# A nanobody against the strands of a DUF3850 domain

An arginine on one of the target's strands meets the nanobody's CDR2 in several ways at once: through a salt bridge, a hydrogen bond to the backbone and contact with a tyrosine ring. The target is a DUF3850 domain-containing protein from a marine sediment metagenome.

Target sequence: MNHELKTWPFYFDEVLLGLKPFEYRENDRGFQPGHTLRLREWNPDRKEYTGRNIHLLITKFWNSIPGLPENYCIMAIRFLRFWEDT

Starting nanobody: EVQLQASGGGLVQAGGSLRLSCAASRSISDDDFNGWYRQAPGKQRELVASIYGDDDTYYPDSVKGRFAISRDNAENTVYLQMNSLKPEDTAVYYCNTIDEDDDEFWGQGTQVTVSS

Computed backbone of the complex, before any changes:
């Protein structure tokens, strides 16, 4: 299962640079270990995608940590690929 | 559209080996993600191996050191070598591809049964 997610430029860059090896999101798509993510960089000011993309593998998943909001999850991620739309 | 055909399953004794094949109907490339997943009755489908690029492989701890994924682009086929099989490896095994356009394709499953 491959999930497409809008990602703001600041957060996108942190994942690309390896500074944030996890995702913290509402689990609205049924994320699981072994699923993949396509992060699509979204410019909120221009209301458009920038054309930059990251492909990630979910390697671990947590949804029952004390203090975690209901329906939220944390995912460990493994970088697969960066590309730009042509 | 990519069609995937998984094969190579069967019945094997614990400690034995099997090699699964996932044949693709069109060229596979280093820009594709390829994965092997398994699903036992009443359980969620889980990843057991993936390969991306030339040799970026991943295995969960449950199979690491026992399973090996490989890709033969010339034959349009992805393989899963399963060694030291255990009864808990019993499941239907599925392969998938996510191509450069981020489109996901799945093969039909092949049954692997490991007897004690």
């Amino acid at each position: 299962m491959n999930h497409e997610l809008k990602t703001w430029p600041f957060y996108f860059d942190e994942v690309l640079l390896g500074l944030k090896p996890f995702e913290y999101r509402e689990n609205d798509r049924g994320f699981q270990p072994g699923h993949t993510l396509r992060l699509r960089e979204w410019n909120p000011d221009r209301k458009e995608y920038t054309g930059r993309n990251i492909h990630l593998l979910i390697t671990k998943f947590w949804n029952s940590i004390p203090g975690l909001p209901e329906n939220y999850c944390i995912m460990a991620i493994r970088f697969l690929r960066f590309w730009e739309d042509t | 559209e990519v069609q995937l055909q998984a094969s190579g399953g069967g019945l094997v004794q614990a400690g034995g080996s099997l090699r699964l094949s996932c044949a693709a109907s069109r060229s596979i490339s280093d820009d594709d993600f390829n994965g092997w997943y398994r699903q036992a009755p009443g359980k969620q489908r889980e990843l057991v191996a993936s390969i991306y690029g030339d040799d970026d492989t991943y295995y969960p701890d449950s199979v690491k050191g026992r399973f090996a994924i490989s890709r033969d682009n010339a034959e349009n086929t992805v393989y899963l070598q399963m060694n030291s099989l255990k009864p808990e490896d019993t499941a239907v095994y599925y392969c998938n591809t996510i191509d450069e356009d981020d489109d996901e394709f799945w093969g039909q499953g092949t049954q692997v049964t490991v007897s004690s």

All structures and binding outcomes here come from computation, and none has been tested experimentally. Residues are numbered sequentially along each chain, without an antibody numbering scheme.

That arginine is target R78. Nearby, binder CDR1 and CDR2 cover target L57 and L80, framework residues lie against target G34, and CDR3 reaches target R38 and the N-terminus. Each candidate is made from, and compared with, the current lead, initially the starting nanobody.

## The CDR3 rim and the central strands

The first candidate carries E100S in CDR3, where the glutamate only grazes target R81 and W83. The swap is expected to make no real difference, and the lead is unchanged. The serine still brushes R81, and binder D102 gains a backbone hydrogen bond to target N2. The acidic side chain apparently contributes little at this rim.

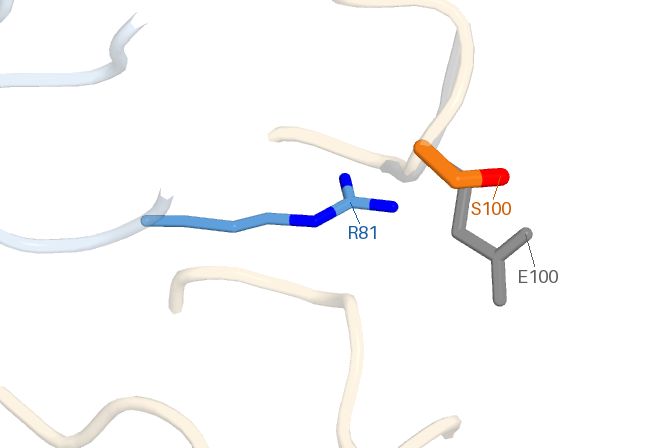
E100S beside target R81, with the old side chain in gray, the new one in orange and target residues in blue. Only one of the repeated predictions is pictured each time, with dashes for its possible hydrogen bonds; a bond that most other predictions lack is treated as absent in the text.

Next comes D31S/Y58A. Binder D31, in CDR1, makes marginal contact with target R81, while Y58, in CDR2, rests against target L57, T59 and R78. The pair is expected to hurt binding badly and is dropped. No reliable pose emerges. Losing the broad tyrosine ring is the likelier cause, although this candidate cannot separate the swaps.

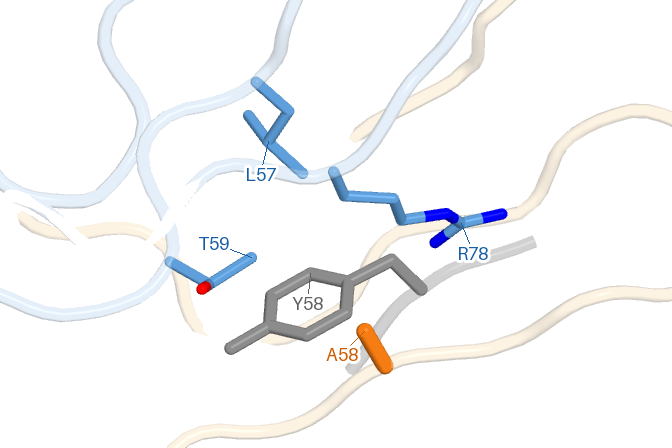
Y58A with target L57, T59 and R78.

Y58L alone replaces the same ring, over target L57, T59 and R78, with a branched aliphatic side chain. This is expected to hurt severely, so the tyrosine stays. The complex can no longer be placed with confidence. Hydrophobicity alone seems insufficient: a flat ring can span the leucine and threonine and lie along an arginine in a way that leucine probably cannot.

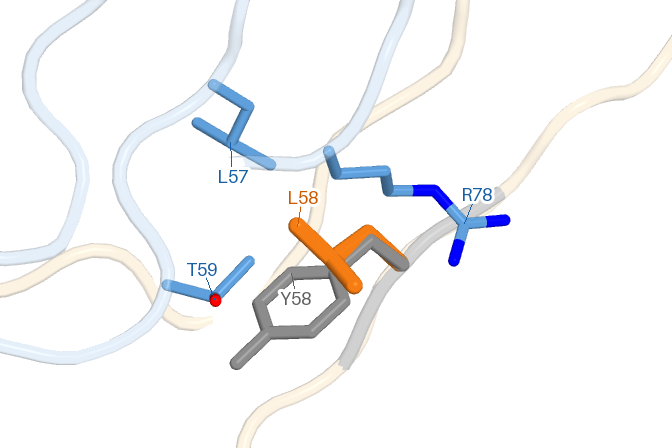
Y58L overlaid on the lead's pose, with target L57, T59 and R78.

E100R reverses the charge of the CDR3 glutamate that skims target R81 and W83. Predicted binding is essentially level, and the swap is not kept. The arginine hydrogen-bonds to R81 through its backbone but also brings a like charge close to it. These effects may cancel, or the side chain may simply matter little, as the serine suggested.

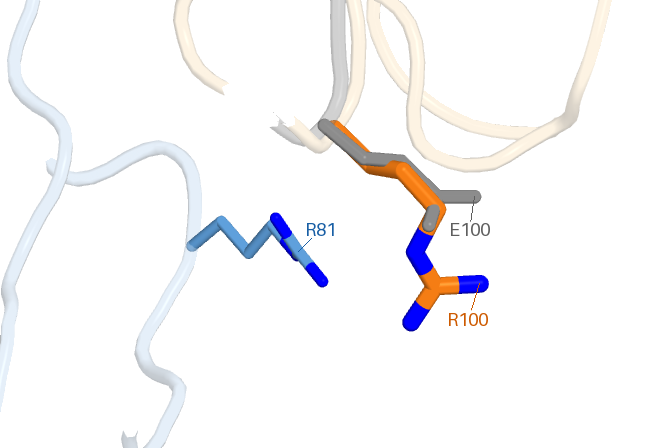
E100R next to target R81.

F33Y/I98K alters two hydrophobic binder residues. F33 in CDR1 covers target T36, L57 and L80, and I98 in CDR3 lies against target N2, T36 and H55. Together the swaps are expected to hurt greatly, and both are discarded. There is no dependable pose to inspect. Burying a hydroxyl or a charge on this patch could be costly, but either swap might be responsible.

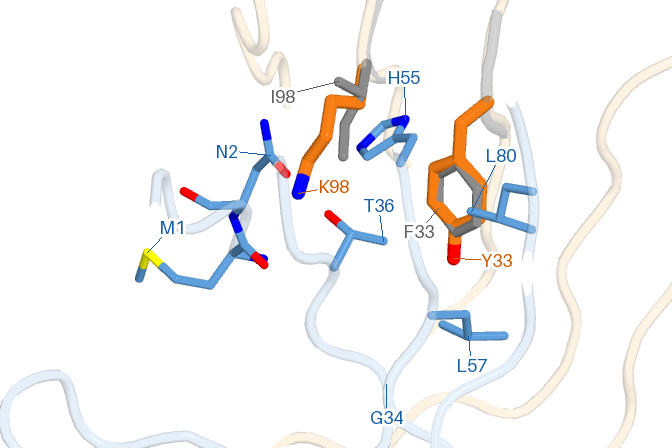
F33Y/I98K overlaid on the lead's pose, with target M1, N2, G34, T36, H55, L57 and L80.

## CDR2 and the residues around it

D56N removes the charge from the binder aspartate that forms a salt bridge with target R78. The swap is expected to help, and this candidate becomes the current lead. N56 hydrogen-bonds to R78 and also to the backbone of target F79. An amide can both donate and accept hydrogen bonds, which plausibly suits an exposed strand backbone better than a carboxylate that only accepts them.

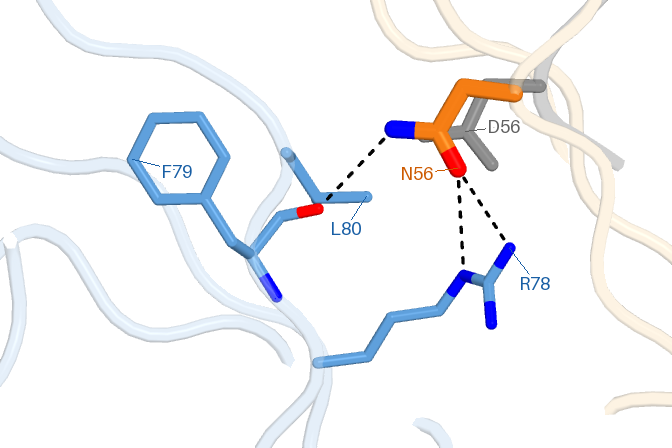
D56N with target R78, F79 and L80.

The following candidate is I28L/Y52L/T57I. Binder I28 has no persistent contact with the target, Y52 lies on target L80 and R81, and T57 bonds to target R78 through its own backbone. The combination is expected to help, and all three swaps are carried forward. L28 remains out of contact, L52 sits on L80, and I57 keeps the backbone bond, while binder E100 gains a backbone bond to R81. Leucine may fit the target's L80 more neatly, but no single swap can be credited.

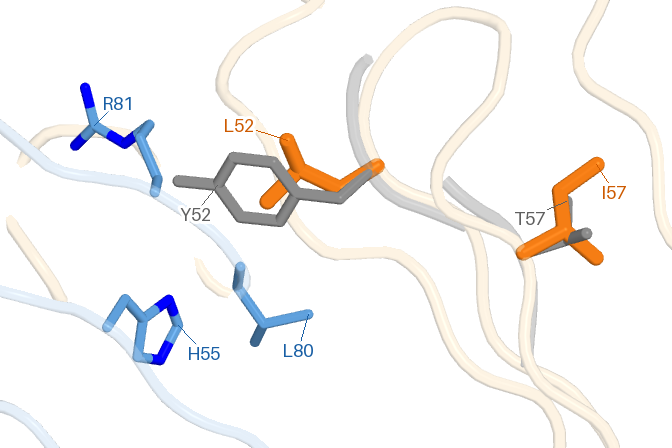
Y52L and T57I with target H55, L80 and R81.

In S50I/Y58E, both changes fall in CDR2, where S50 just reaches target L57 and Y58 spans target L57, T59 and R78. These swaps are expected to hurt heavily, leaving the lead as it is. No convincing pose is found. Glutamate could in principle pair with R78, but it cannot supply the ring's nonpolar surface. The larger residue at 50 may also crowd the interface.

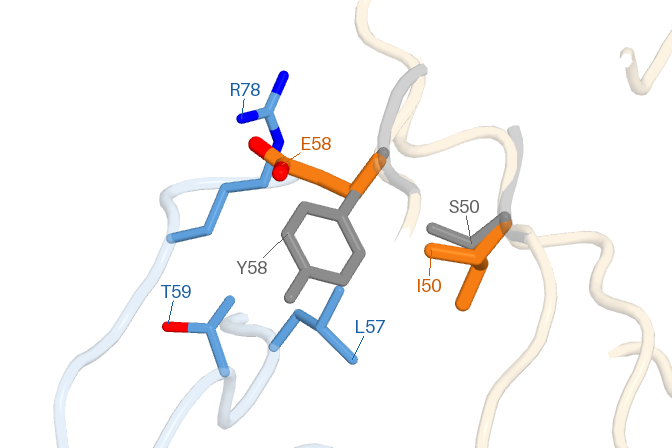
S50I/Y58E overlaid on the lead's pose, with target L57, T59 and R78.

Y58F/I98Q takes the hydroxyl off that ring and puts an amide in place of the isoleucine that contacts target N2, T36 and H55. The pair is expected to hurt and is not adopted. F58 retains the tyrosine's partners, while Q98 lies against T36 and H55 and hydrogen-bonds to both, but no longer touches N2. Those bonds may not repay the cost of stripping water from glutamine, although the missing hydroxyl could also matter.

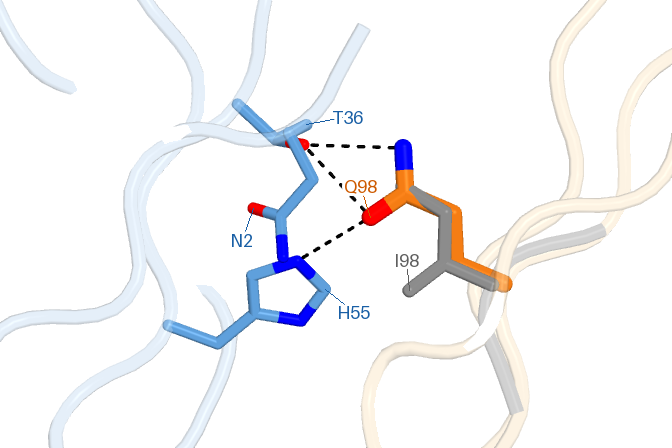
I98Q with target N2, T36 and H55.

I57N/Y58L/E104P changes adjacent CDR2 residues and one in CDR3. Binder I57 makes the backbone bond to target R78, Y58 covers target L57, T59 and R78, and E104 touches target M1 and bonds to its backbone. Here the swaps are expected to hurt sharply, and none is retained. The nanobody has no well-defined placement. Y58L was very damaging alone and could explain the result, so little is learned about the other two.

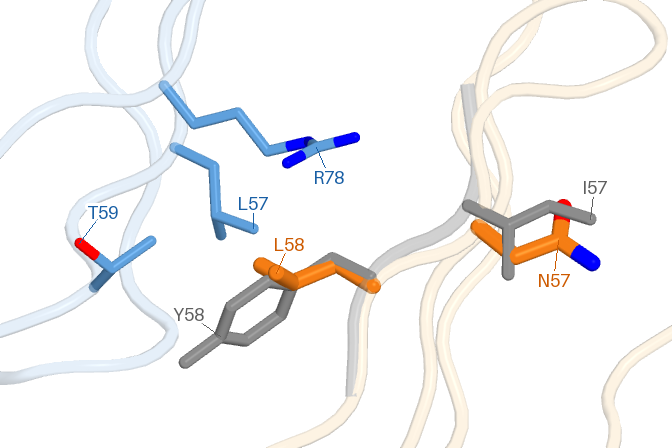
I57N and Y58L overlaid on the lead's pose, with target L57, T59 and R78.

L52R introduces a long, charged side chain where the binder's leucine meets target L80. It is expected to hurt by a wide margin, and leucine remains. The prediction yields no trustworthy pose. Arginine would set a positive charge against a nonpolar residue and near target R81, a probable mismatch on both counts.

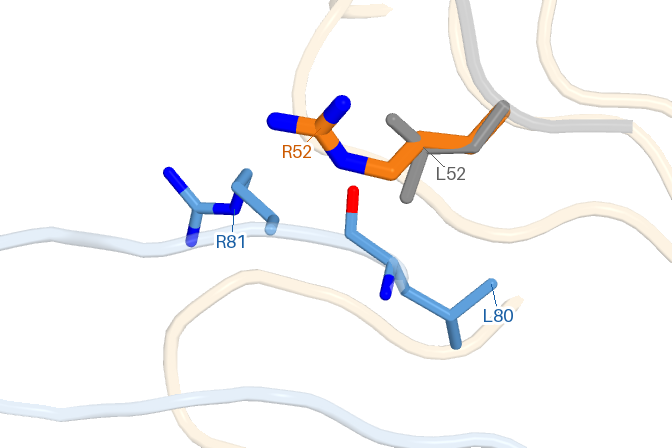
L52R overlaid on the lead's pose, with target L80 and R81.

## The CDR3 tip and the target's strand backbone

D99T/D102N neutralizes two CDR3 aspartates. D99 has no lasting target contact, whereas D102 hydrogen-bonds to target N2 and rests on target R38. This pair is expected to help and joins the current lead. T99 lightly touches target R81, and N102 keeps the aspartate's contacts while adding target W83. A neutral residue may settle more easily beside the tryptophan, though reducing the loop's dense negative charge at either position could contribute.

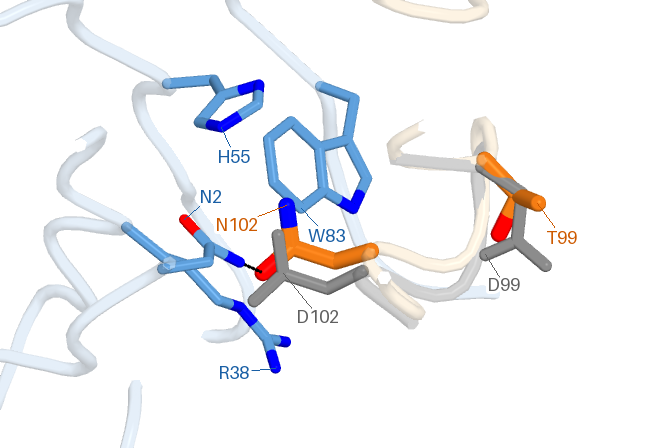
D99T/D102N with target N2, R38, H55 and W83.

Back in CDR2, N56Y replaces the amide that bonds to target R78 and the backbone of target F79. Tyrosine is expected to hurt substantially, so the asparagine is preserved. No credible complex results. Both aspartate and asparagine support a pose here, which suggests that the position needs a short polar group and has little room for a ring.

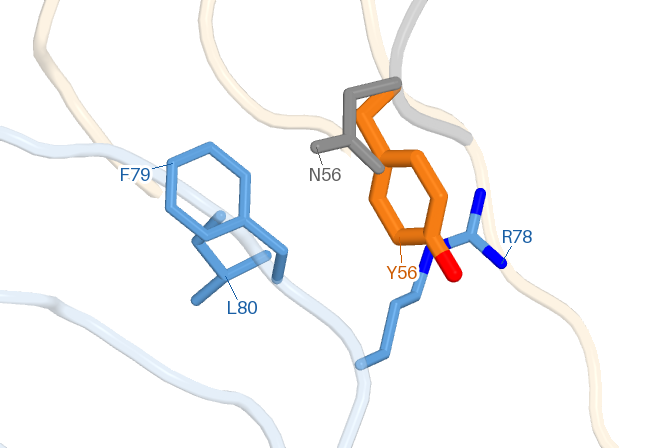
N56Y overlaid on the lead's pose, with target R78, F79 and L80.

N102M exchanges the CDR3 asparagine, bonded to target N2 and touching target R38 and W83, for a flexible nonpolar residue. The change is expected to help, making this the current lead. M102 gives up the hydrogen bond and nestles against target R38, H55 and W83. Elsewhere, binder L52 picks up target R81 and N56 bonds to the backbone of target L80, while I98 loses touch with N2. The aromatic rings and the arginine's aliphatic stem probably reward nonpolar contact more than the lost bond was worth.

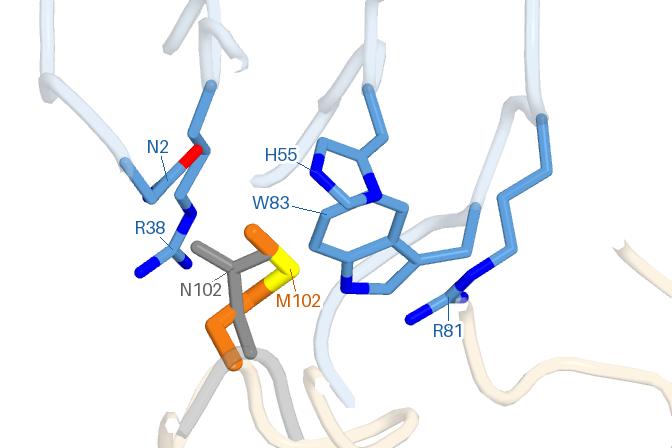
N102M with target N2, R38, H55, R81 and W83.

## CDR1 and CDR2 along the target's arginines

F33L/L52Y moves an aromatic ring from one binder loop to another. F33 now covers target T36, H55, L57 and L80, and L52 contacts target L80 and R81. The exchange is expected to hurt, and the lead stands. Y52 keeps the leucine's partners, but L33 reaches only L80. Binder D31 also loses its hold on R81, and framework Q44 loses a hydrogen bond to target Q32. The reduced coverage at 33 is a plausible cause, though neither swap is isolated.

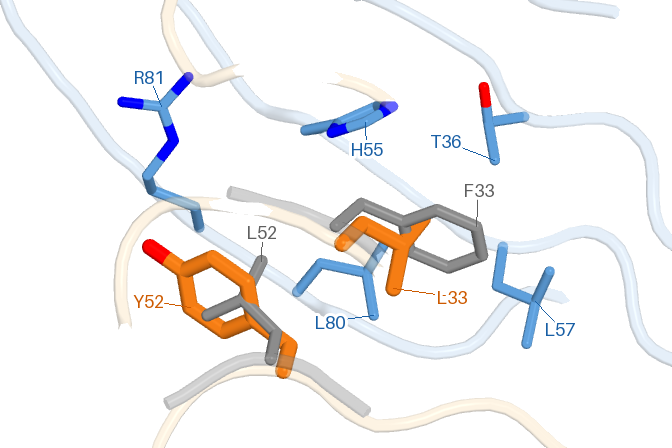
F33L/L52Y with target T36, H55, L57, L80 and R81.

D31S is now tried alone, at a binder residue that by this stage leans on target R81 and bonds to it through the backbone. It is expected neither to help nor to hurt appreciably, and is not taken up. Serine preserves both interactions, so the charge seems dispensable. This also points to Y58A as the damaging part of the earlier pair, albeit in a different background.

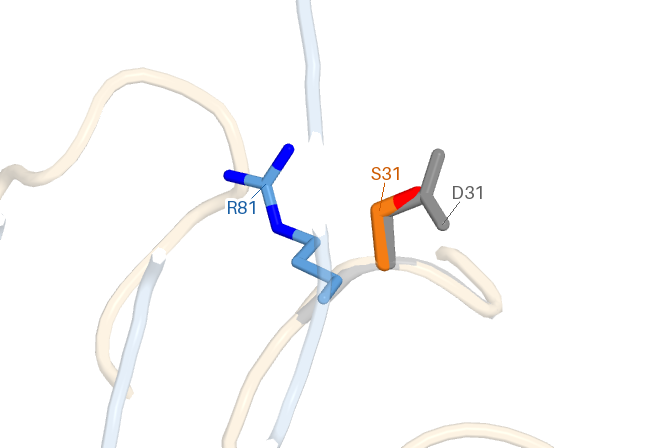
D31S beside target R81.

I57N, also alone, changes the binder residue whose backbone bonds to target R78. Binding is expected to stay much the same, and isoleucine is retained. N57 keeps that bond, although binder N56 loses its bond to the backbone of target L80. Threonine, isoleucine and asparagine all make the R78 bond, suggesting that the main chain does the work here.

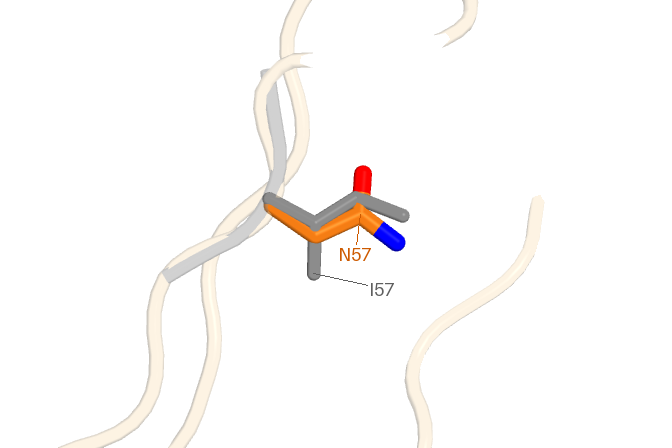
I57N, with no target residue near enough to be drawn.

## The interface as a whole

The best design is the lead established by N102M. It carries I28L/Y52L/D56N/T57I/D99T/D102M relative to the start, has a confidently modelled interface and is predicted to bind far better than the starting nanobody.

Final nanobody: EVQLQASGGGLVQAGGSLRLSCAASRSLSDDDFNGWYRQAPGKQRELVASILGDDNIYYPDSVKGRFAISRDNAENTVYLQMNSLKPEDTAVYYCNTITEDMDEFWGQGTQVTVSS

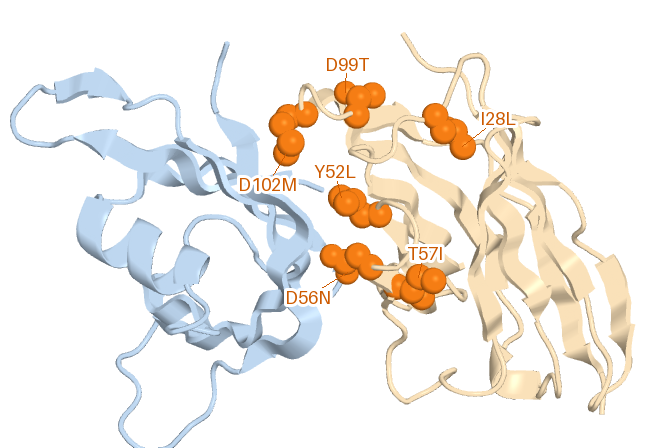
The final complex, with the target in pale blue, the binder in pale orange and side chains that differ from the start as orange spheres.

The predictions favor broad side-chain coverage of the target's strands, edged with backbone hydrogen bonds. Binder position 58 prefers an aromatic ring, with tyrosine best supported, over target L57, T59 and R78. F33 and I98 appear worth keeping over target T36 and H55, though they were changed only in combinations. Position 52 suits a nonpolar residue such as leucine against target L80. Position 56 favors a small neutral amide that reaches both target R78 and the adjoining backbone, and position 102 favors methionine among target R38, H55 and W83. Framework Y37 and L47 at target G34, and Q44 and R45 at target Q32, complete the modelled interface but were never varied.

Binder positions 31, 57 and 100 bond through their backbones and tolerate the single swaps tried. The predictions argue against a non-aromatic residue at 58, a positive charge at 52 and a bulky ring at 56, and more tentatively against a smaller residue at 33 or a polar one at 98. Although the site is rich in arginine, acidic partners are not automatically favored: at both 56 and 102, the best predicted design has a neutral side chain where the start had aspartate.